# A minibinder for a SMEK domain-containing protein

## The target and its site

Our target was a SMEK domain-containing protein from Acinetobacter radioresistens, possibly just one domain of it. The site was a largely helical surface with a loop at one edge.

Target sequence: MNNEIIMGQIKRALGSLSFEVSMSTSLNQLSINVHAEQFFVELLNELFNYNLVNTNFEEQNAASIDLLDEDNRIAIQVTSDSSLNKVRQTLNKFCERNFNKKVDRLIILNLIKKTKHKEVTLGETDFKVNLKEDIWDYTDLLAEINNLEIDKLIQIHELINKHLNPRV

The starting binder, 65 residues long: HLSPNDIILISLFWRAPNGETDVFTLRFPPSLTERQIRRVIREGRKHFRELGVTIDHEVVRIRRN

Here is the predicted structure of the unmutated complex.
Amino acid sequence: MNNEIIMGQIKRALGSLSFEVSMSTSLNQLSINVHAEQFFVELLNELFNYNLVNTNFEEQNAASIDLLDEDNRIAIQVTSDSSLNKVRQTLNKFCERNFNKKVDRLIILNLIKKTKHKEVTLGETDFKVNLKEDIWDYTDLLAEINNLEIDKLIQIHELINKHLNPRV
Amino acid sequence: HLSPNDIILISLFWRAPNGETDVFTLRFPPSLTERQIRRVIREGRKHFRELGVTIDHEVVRIRRN
Repeated sequence: MNNEIIMGQIKRALGSLSFEVSMSTSLNQLSINVHAEQFFVELLNELFNYNLVNTNFEEQNAASIDLLDEDNRIAIQVTSDSSLNKVRQTLNKFCERNFNKKVDRLIILNLIKKTKHKEVTLGETDFKVNLKEDIWDYTDLLAEINNLEIDKLIQIHELINKHLNPRV
Repeated sequence: HLSPNDIILISLFWRAPNGETDVFTLRFPPSLTERQIRRVIREGRKHFRELGVTIDHEVVRIRRN
């Protein structure tokens, strides 16, 4: 199976997930069962060689997945809300709960296509989010996946089938 | 009239590169209106077109509890 076929399947799978999240958010429906937590843990760890674990650094947010890797000093929030206000709220909660002392970088990964922001950074002098480099969307993930060699690409495709298309 | 446990299913179909028919199905509560259903279909066709996929057709059905 060549890279273009596999990449196309990955693109459509992540794009389908993004569309589902977008429509659910836009229609204010909570009917989408986002059993994606383990998928994003496995995907991001495989893609970036991290050791992320699920941590609820922003409480009571059913539309986000909060991931932490204290060894690599990185946190990633996977979220369905692409607004700047959400990024600000996340950063505020993150710092209030002292997670800014456990990591050097907070990344916001949007499940839908991100919007461009005029601001350059958010946050306090001791912990900031760079709105150009630290805000990702699923298309940024696709760009990273597209750079993988075939063996790794097959592993990512198998992860997708395991979690997003549970059987053929 | 739909009951609270009914599910509205919106399925979008396209032709995969291997010649088989693929499908993506969204699930909504019965409160979803006809106008909202048409919006989902319209936005779905637009979204998948941006991914290089042309939706052949859609099916809307109701799963009764």

The binder faced the site with a helix, two strands and nearby loops. Each design was made from the best one so far, which I'll call the parent. Plausible as they may seem, the structures and binding effects I'll describe were all predicted, never measured.

## The edge at target Leu27 and Gln29

Let's begin with S31Y, in a binder loop where Ser31 only grazed the target's Gln29. With this edit, the design was predicted to match the parent as a binder. Tyrosine merely grazed Gln29 too, so the ring apparently found nothing more to hold, and the binder's Phe24 and Phe48 lost contact with target Phe19. We kept serine.

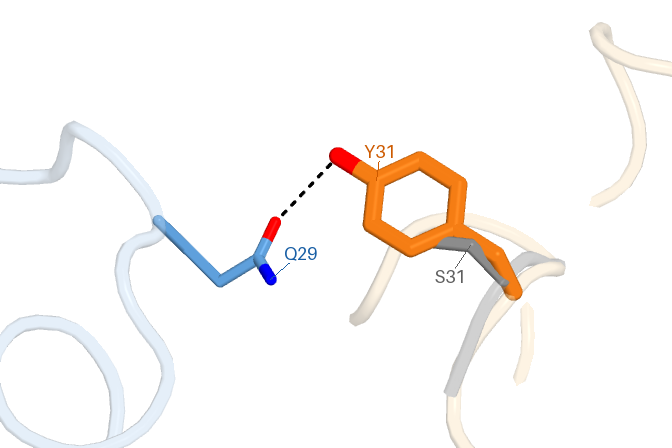
S31Y beside target Gln29, with the old side chain in gray, the new one in orange and the target in blue. The close-ups each come from a single predicted structure, whose polar contacts are dashed; only those that persist from model to model count as bonds in the text.

F28D changed the binder's second strand, where Phe28 lay against target Leu27. The predicted effect on binding was unfavorable. Aspartate made no lasting contact with the target, and the binder's Leu26 and Phe48 came away from target Phe19. A short, charged side chain was probably a poor partner for leucine, and Phe28 stayed.

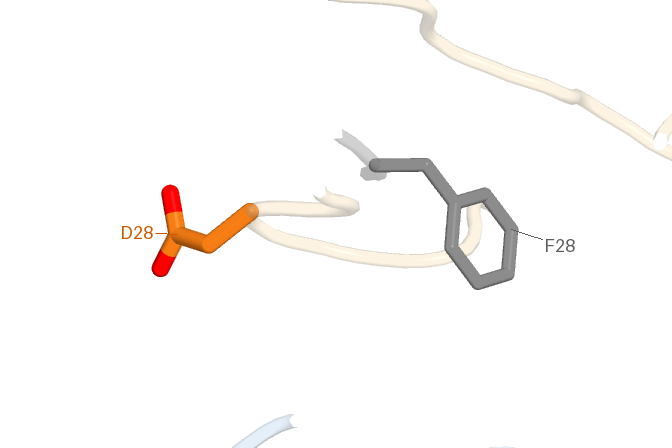
F28D, with the old binder laid onto the new pose and no target residue near enough to draw.

Q36V approached the same target leucine from the binder's helix, where Gln36 rested on it. Predicted binding resembled the parent's. Valine also rested on Leu27, suggesting that this contact did not need an amide. The binder's Glu20 picked up a hydrogen bond to target Gln9 and a salt bridge to Arg12, without evident benefit, so the parent stood.

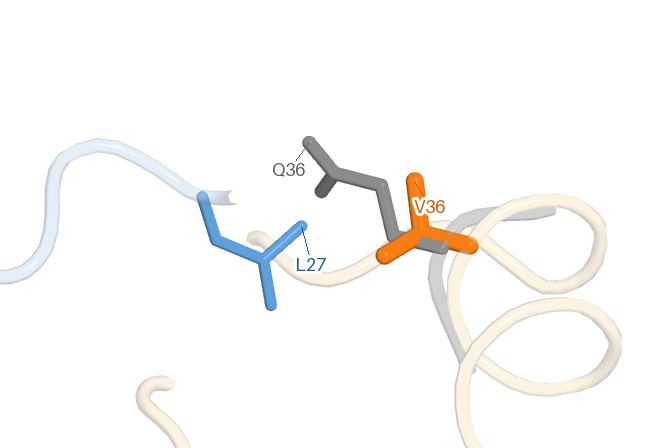
Q36V next to target Leu27.

## Around target Arg12 and Gly15

P17M replaced a binder loop proline that sat against target Arg12. It was predicted to leave us with a far poorer binder. The variant could not be placed on the target with confidence, so there were no new contacts to read. Proline restricts the backbone and may have held this loop in shape. We retained it.

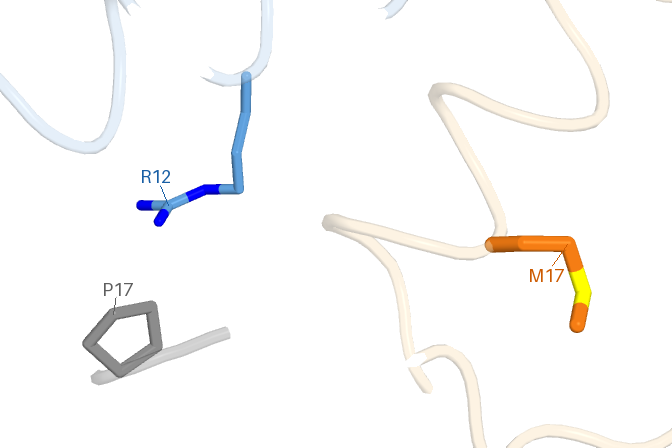
P17M near target Arg12, with the variant laid onto the earlier design's pose.

Then came L51T, in the binder's helix, where Leu51 leaned on target Lys11 and Gly15. The computed verdict was a loss. Threonine only brushed Lys11 and Arg12. The binder's Glu20 gained a salt bridge to Arg12, while its Phe24 left target Phe19. A polar side chain that is also awkward in helices may have suited this spot poorly, and the edit was dropped.

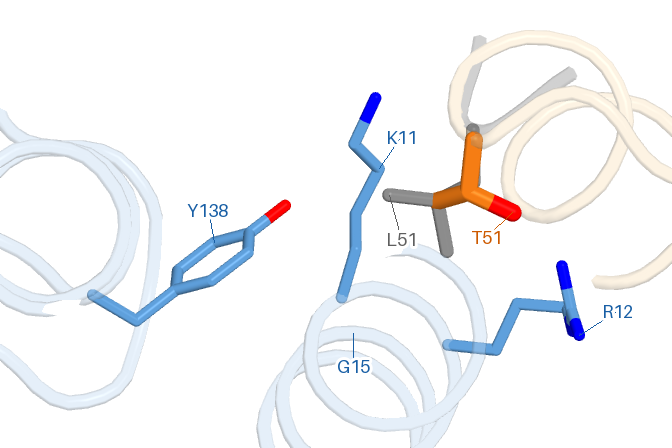
L51T among target Lys11, Arg12, Gly15 and Tyr138.

## The second strand and its neighbors

R27H altered the binder's second strand, where Arg27 made only glancing contact with the target's Ser31. Had we adopted it, predicted binding would have stayed about level. Histidine found no regular partner on the target. Presumably this position contributed little with either residue, and arginine remained.

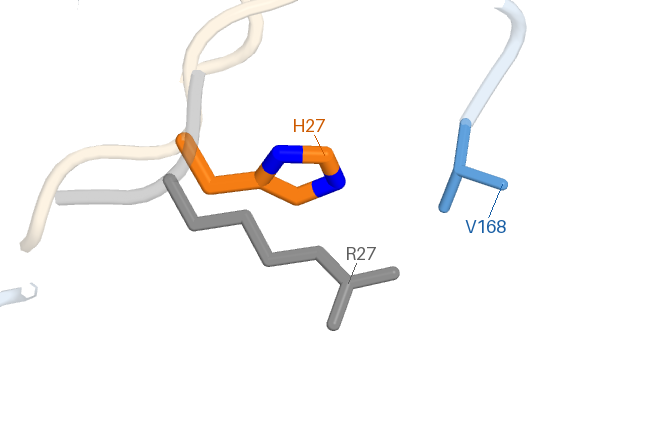
R27H with target Val168.

The next design combined L26Y+P29N+F48H. In the parent, the strand's Leu26 touched target Phe19 and Met23, the loop's Pro29 touched target Gln29, and the helix's Phe48 touched target Ser16 and Phe19. The predicted effect on binding was favorable, and this became the parent.

Tyr26 hydrogen-bonded to target Ser16 while lying against Phe19 and Glu20. Asn29 stayed against target Gln29 and added both backbone and side-chain hydrogen bonds to it. His48 only skimmed Ser16 and Phe19. Elsewhere on the binder, Glu20 formed a salt bridge with Arg12, Phe28 reached Gln29, and Phe24 traded Phe19 for Arg12. The new hydrogen bonds offered a plausible explanation, but with three edits at once, this design could not tell us which one helped.

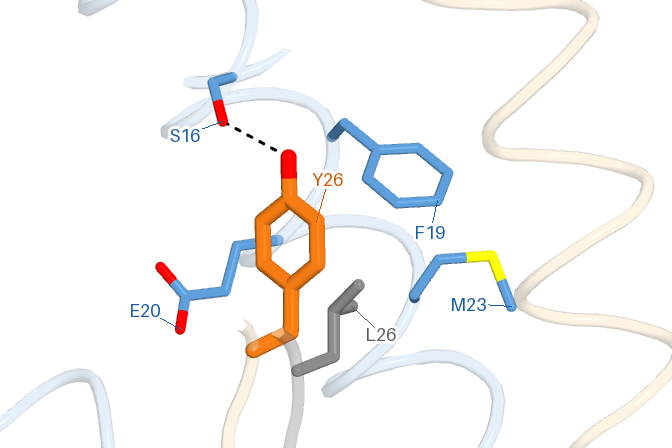
L26Y with target Ser16, Phe19, Glu20 and Met23.

L32D changed a binder loop leucine that nestled against target Leu27. Predicted binding trailed the parent's by a wide margin, and no reliable bound arrangement emerged. As with F28D, a carboxylate had replaced a hydrophobic neighbor of Leu27, although damage to the binder's own packing could also have been responsible. Leu32 stayed.

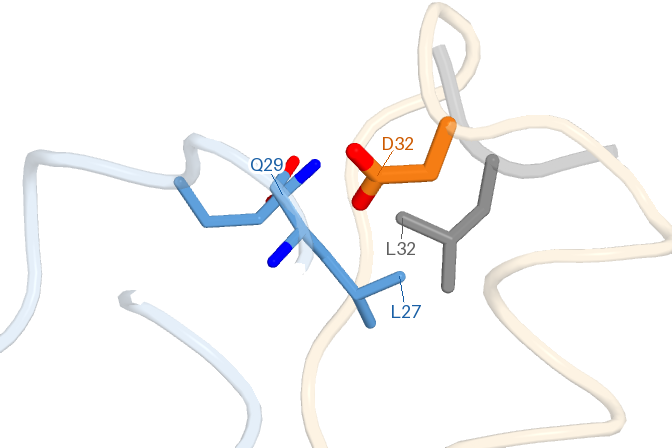
L32D near target Leu27 and Gln29, with the variant laid onto the earlier design's pose.

## Facing target Lys11 through Phe19

L51I took us back to the binder's helix, where Leu51 now rested on target Gly15. Against the parent, it was predicted to leave binding essentially unchanged. Isoleucine touched Gly15 and Arg12, apparently an even exchange between nonpolar side chains of the same size. Since isoleucine branches next to the backbone as threonine does, branching alone seemed unlikely to explain L51T. The parent was kept.

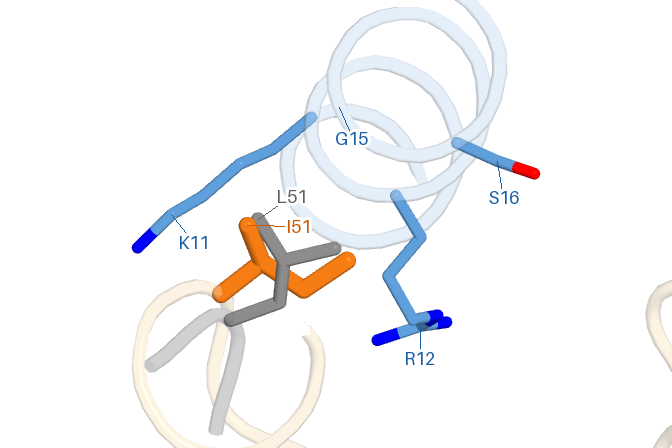
L51I among target Lys11, Arg12, Gly15 and Ser16.

With F24I we moved to the binder's second strand, where Phe24 lay across target Arg12 and Ser16. Here the prediction was a loss in binding. Isoleucine kept only a faint contact with Ser16. It probably lacked the reach and the flat face that let phenylalanine lie along an arginine, so we held on to the ring.

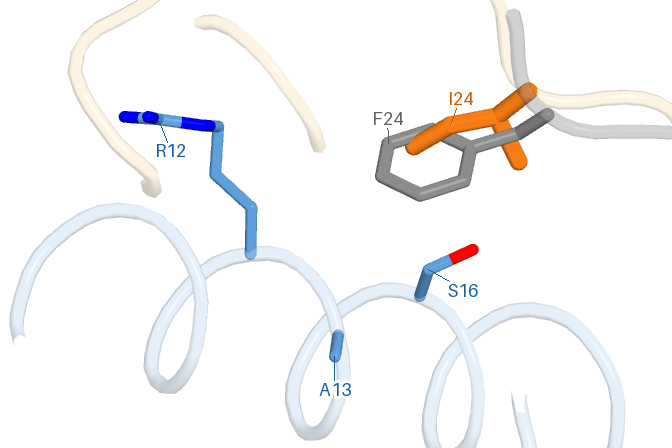
F24I with target Arg12, Ala13 and Ser16.

H48F reversed one of the three combined edits, at a binder histidine that hardly reached target Ser16 and Phe19. With this reversal, the design was predicted to outperform the parent, and it took over that role. Phenylalanine settled against both residues, though the binder's Glu43 lost touch with Phe19. The larger, less polar ring likely filled the space better. Notice the implication: the combined design had probably advanced despite F48H.

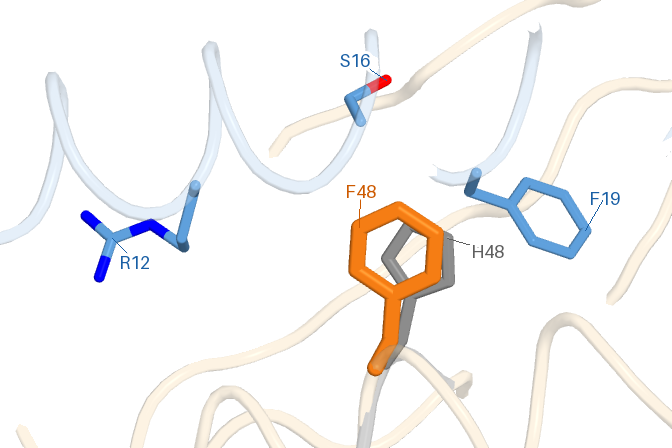
H48F with target Arg12, Ser16 and Phe19.

L51A shortened the binder's Leu51, which in this parent touched target Lys11 and Gly15. The call on predicted binding was favorable, and the edit was carried forward. Alanine itself made only light contact with Lys11, Gly15, Tyr138 and Leu142. But the binder's Asp22 now lay against Arg12 and formed a salt bridge with it, and its His47 hydrogen-bonded to target Ser18. Meanwhile, binder Glu20 lost its hydrogen bond to Gln9, and Leu32 and Gln36 left target Leu27.

My reading is that a small residue that favors helices let the binder settle differently. Isoleucine would have been too bulky for that, and threonine brought a hydroxyl and a weaker preference for helices, though both were tried in earlier parents.

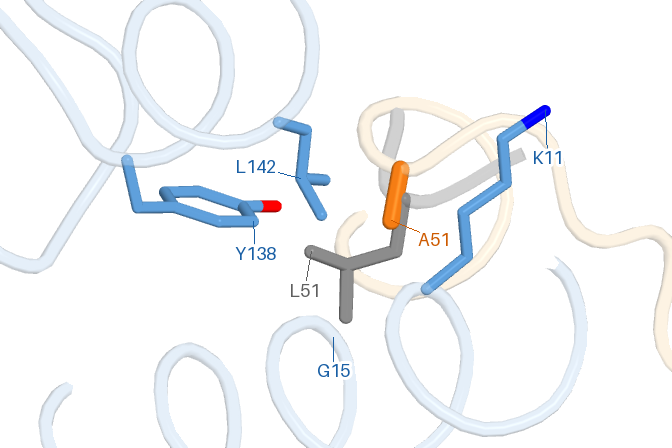
L51A with target Lys11, Gly15, Tyr138 and Leu142, the old binder laid onto the new pose.

## Strand and helix around target Ser16

Y26L restored the binder's original leucine in place of Tyr26, which hydrogen-bonded to target Ser16 and touched Phe19, Glu20 and Leu30. The variant's predicted binding fell far behind the parent's. Leucine kept Phe19 and Glu20 but lost the hydrogen bond and Leu30, and the binder shifted on the target. Its Asp22 and Phe24 no longer lay against Arg12, and Val40 left Phe19. Binder Leu32 and Gln36 returned to Leu27, and Phe24 met target Glu20, without making up the difference.

This reversal isolated Tyr26 as important in this parent, probably because it offered both a broad ring and a hydroxyl. It stayed.

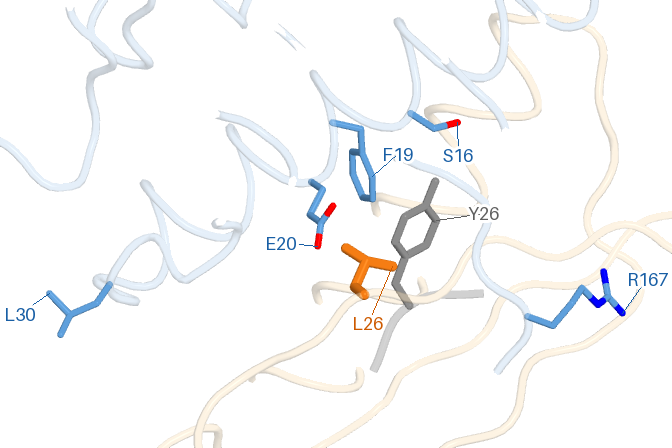
Y26L with target Ser16, Phe19, Glu20, Leu30 and Arg167.

F24W enlarged the binder's Phe24, which by now touched target Arg12, Ser16 and Arg167. It was predicted to make a poorer binder than the parent. Tryptophan retained Arg12 and Ser16 but lost Arg167, and the neighboring Asp22 stopped packing against Arg12. Taken with F24I, this suggested a space that suited a single flat ring, so phenylalanine remained.

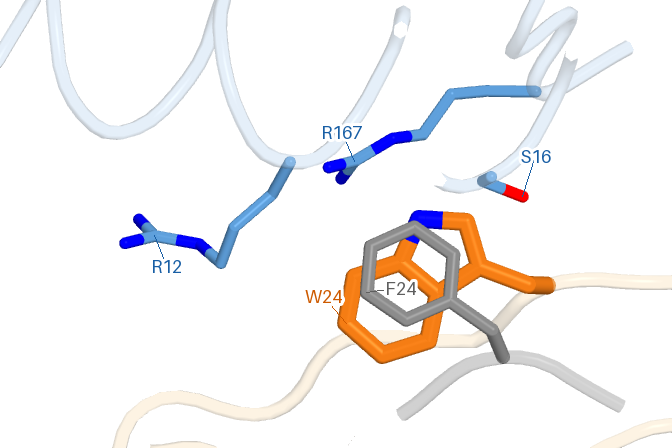
F24W with target Arg12, Ser16 and Arg167.

D22E lengthened the binder's Asp22, which sat against target Arg12 and formed a salt bridge with it. The computed verdict was neutral. Glutamate preserved the salt bridge without the close packing, and binder Leu32 picked up target Gln29. Either acid could apparently reach the arginine, and we kept aspartate.

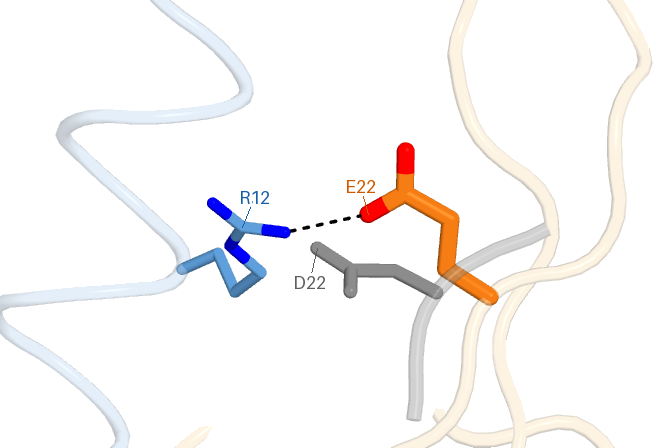
D22E beside target Arg12.

F48I replaced the binder's helix phenylalanine, which now lay over target Arg12, Gly15 and Ser16. Had this edit gone ahead, the parent would have been much the better binder, by prediction. Isoleucine had no persistent target contact, and the binder moved. Its Asp22 lost Arg12 altogether, and Tyr26 lost its hydrogen bond to Ser16. Binder Leu32 and Gln36 regained Leu27 and Arg39 hydrogen-bonded to target Ser26, but these did not compensate.

Glycine has no side chain, so Gly15 leaves a flat patch on the target helix. Phenylalanine probably covered this stretch better than either the more polar histidine or the shorter, branched isoleucine. We kept Phe48.

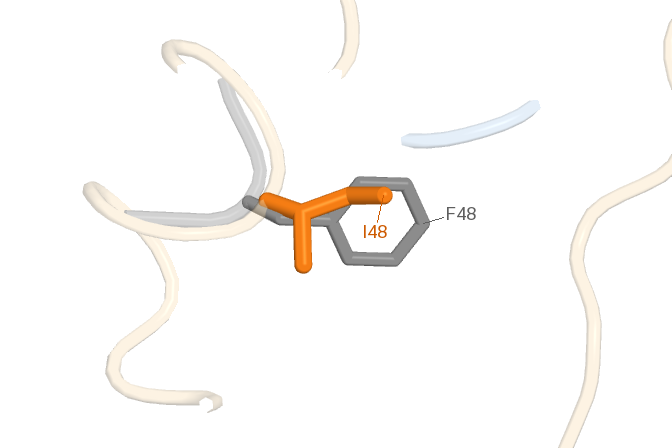
F48I, with the old binder laid onto the new pose and no target residue near enough to draw.

## The whole interface

The best design overall was the one made by L51A, which carried L26Y+P29N+L51A relative to the start. It was predicted to bind far better than the starting binder, with a confidently modelled interface.

Its sequence: HLSPNDIILISLFWRAPNGETDVFTYRFNPSLTERQIRRVIREGRKHFREAGVTIDHEVVRIRRN

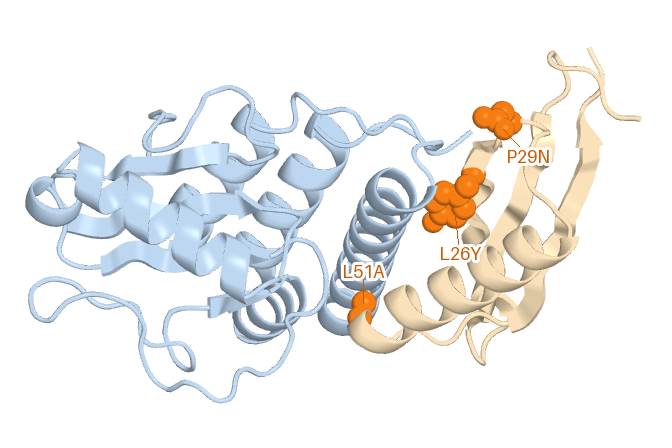
The final complex, with the target in pale blue, the binder in pale orange and the side chains that differ from the start as orange spheres.

So what did this target want? The predictions favored three aromatic binder residues around target Ser16. Phe48 covered Arg12, Gly15 and Ser16, Phe24 lay against Arg12, Ser16 and Arg167, and Tyr26 combined a hydrogen bond to Ser16 with packing on Phe19. They also favored a small alanine at binder position 51, and accepted either acid at 22 opposite Arg12.

Toward the target's Leu27 edge, they favored keeping binder Phe28 and Leu32 hydrophobic. The binder's Asn29 hydrogen-bonded to target Gln29, its His47 hydrogen-bonded to Ser18 and Ser22, and its Val40 covered Phe19 and Met23, although none of these was tested alone. Binder positions 27, 31 and 36 tolerated the one edit each received.

What the predictions advised against in the binder was aspartate at 28 or 32, methionine in place of Pro17, threonine at 51, tryptophan at 24, histidine at 48 and, especially, trading the rings at 24, 26 or 48 for aliphatic side chains.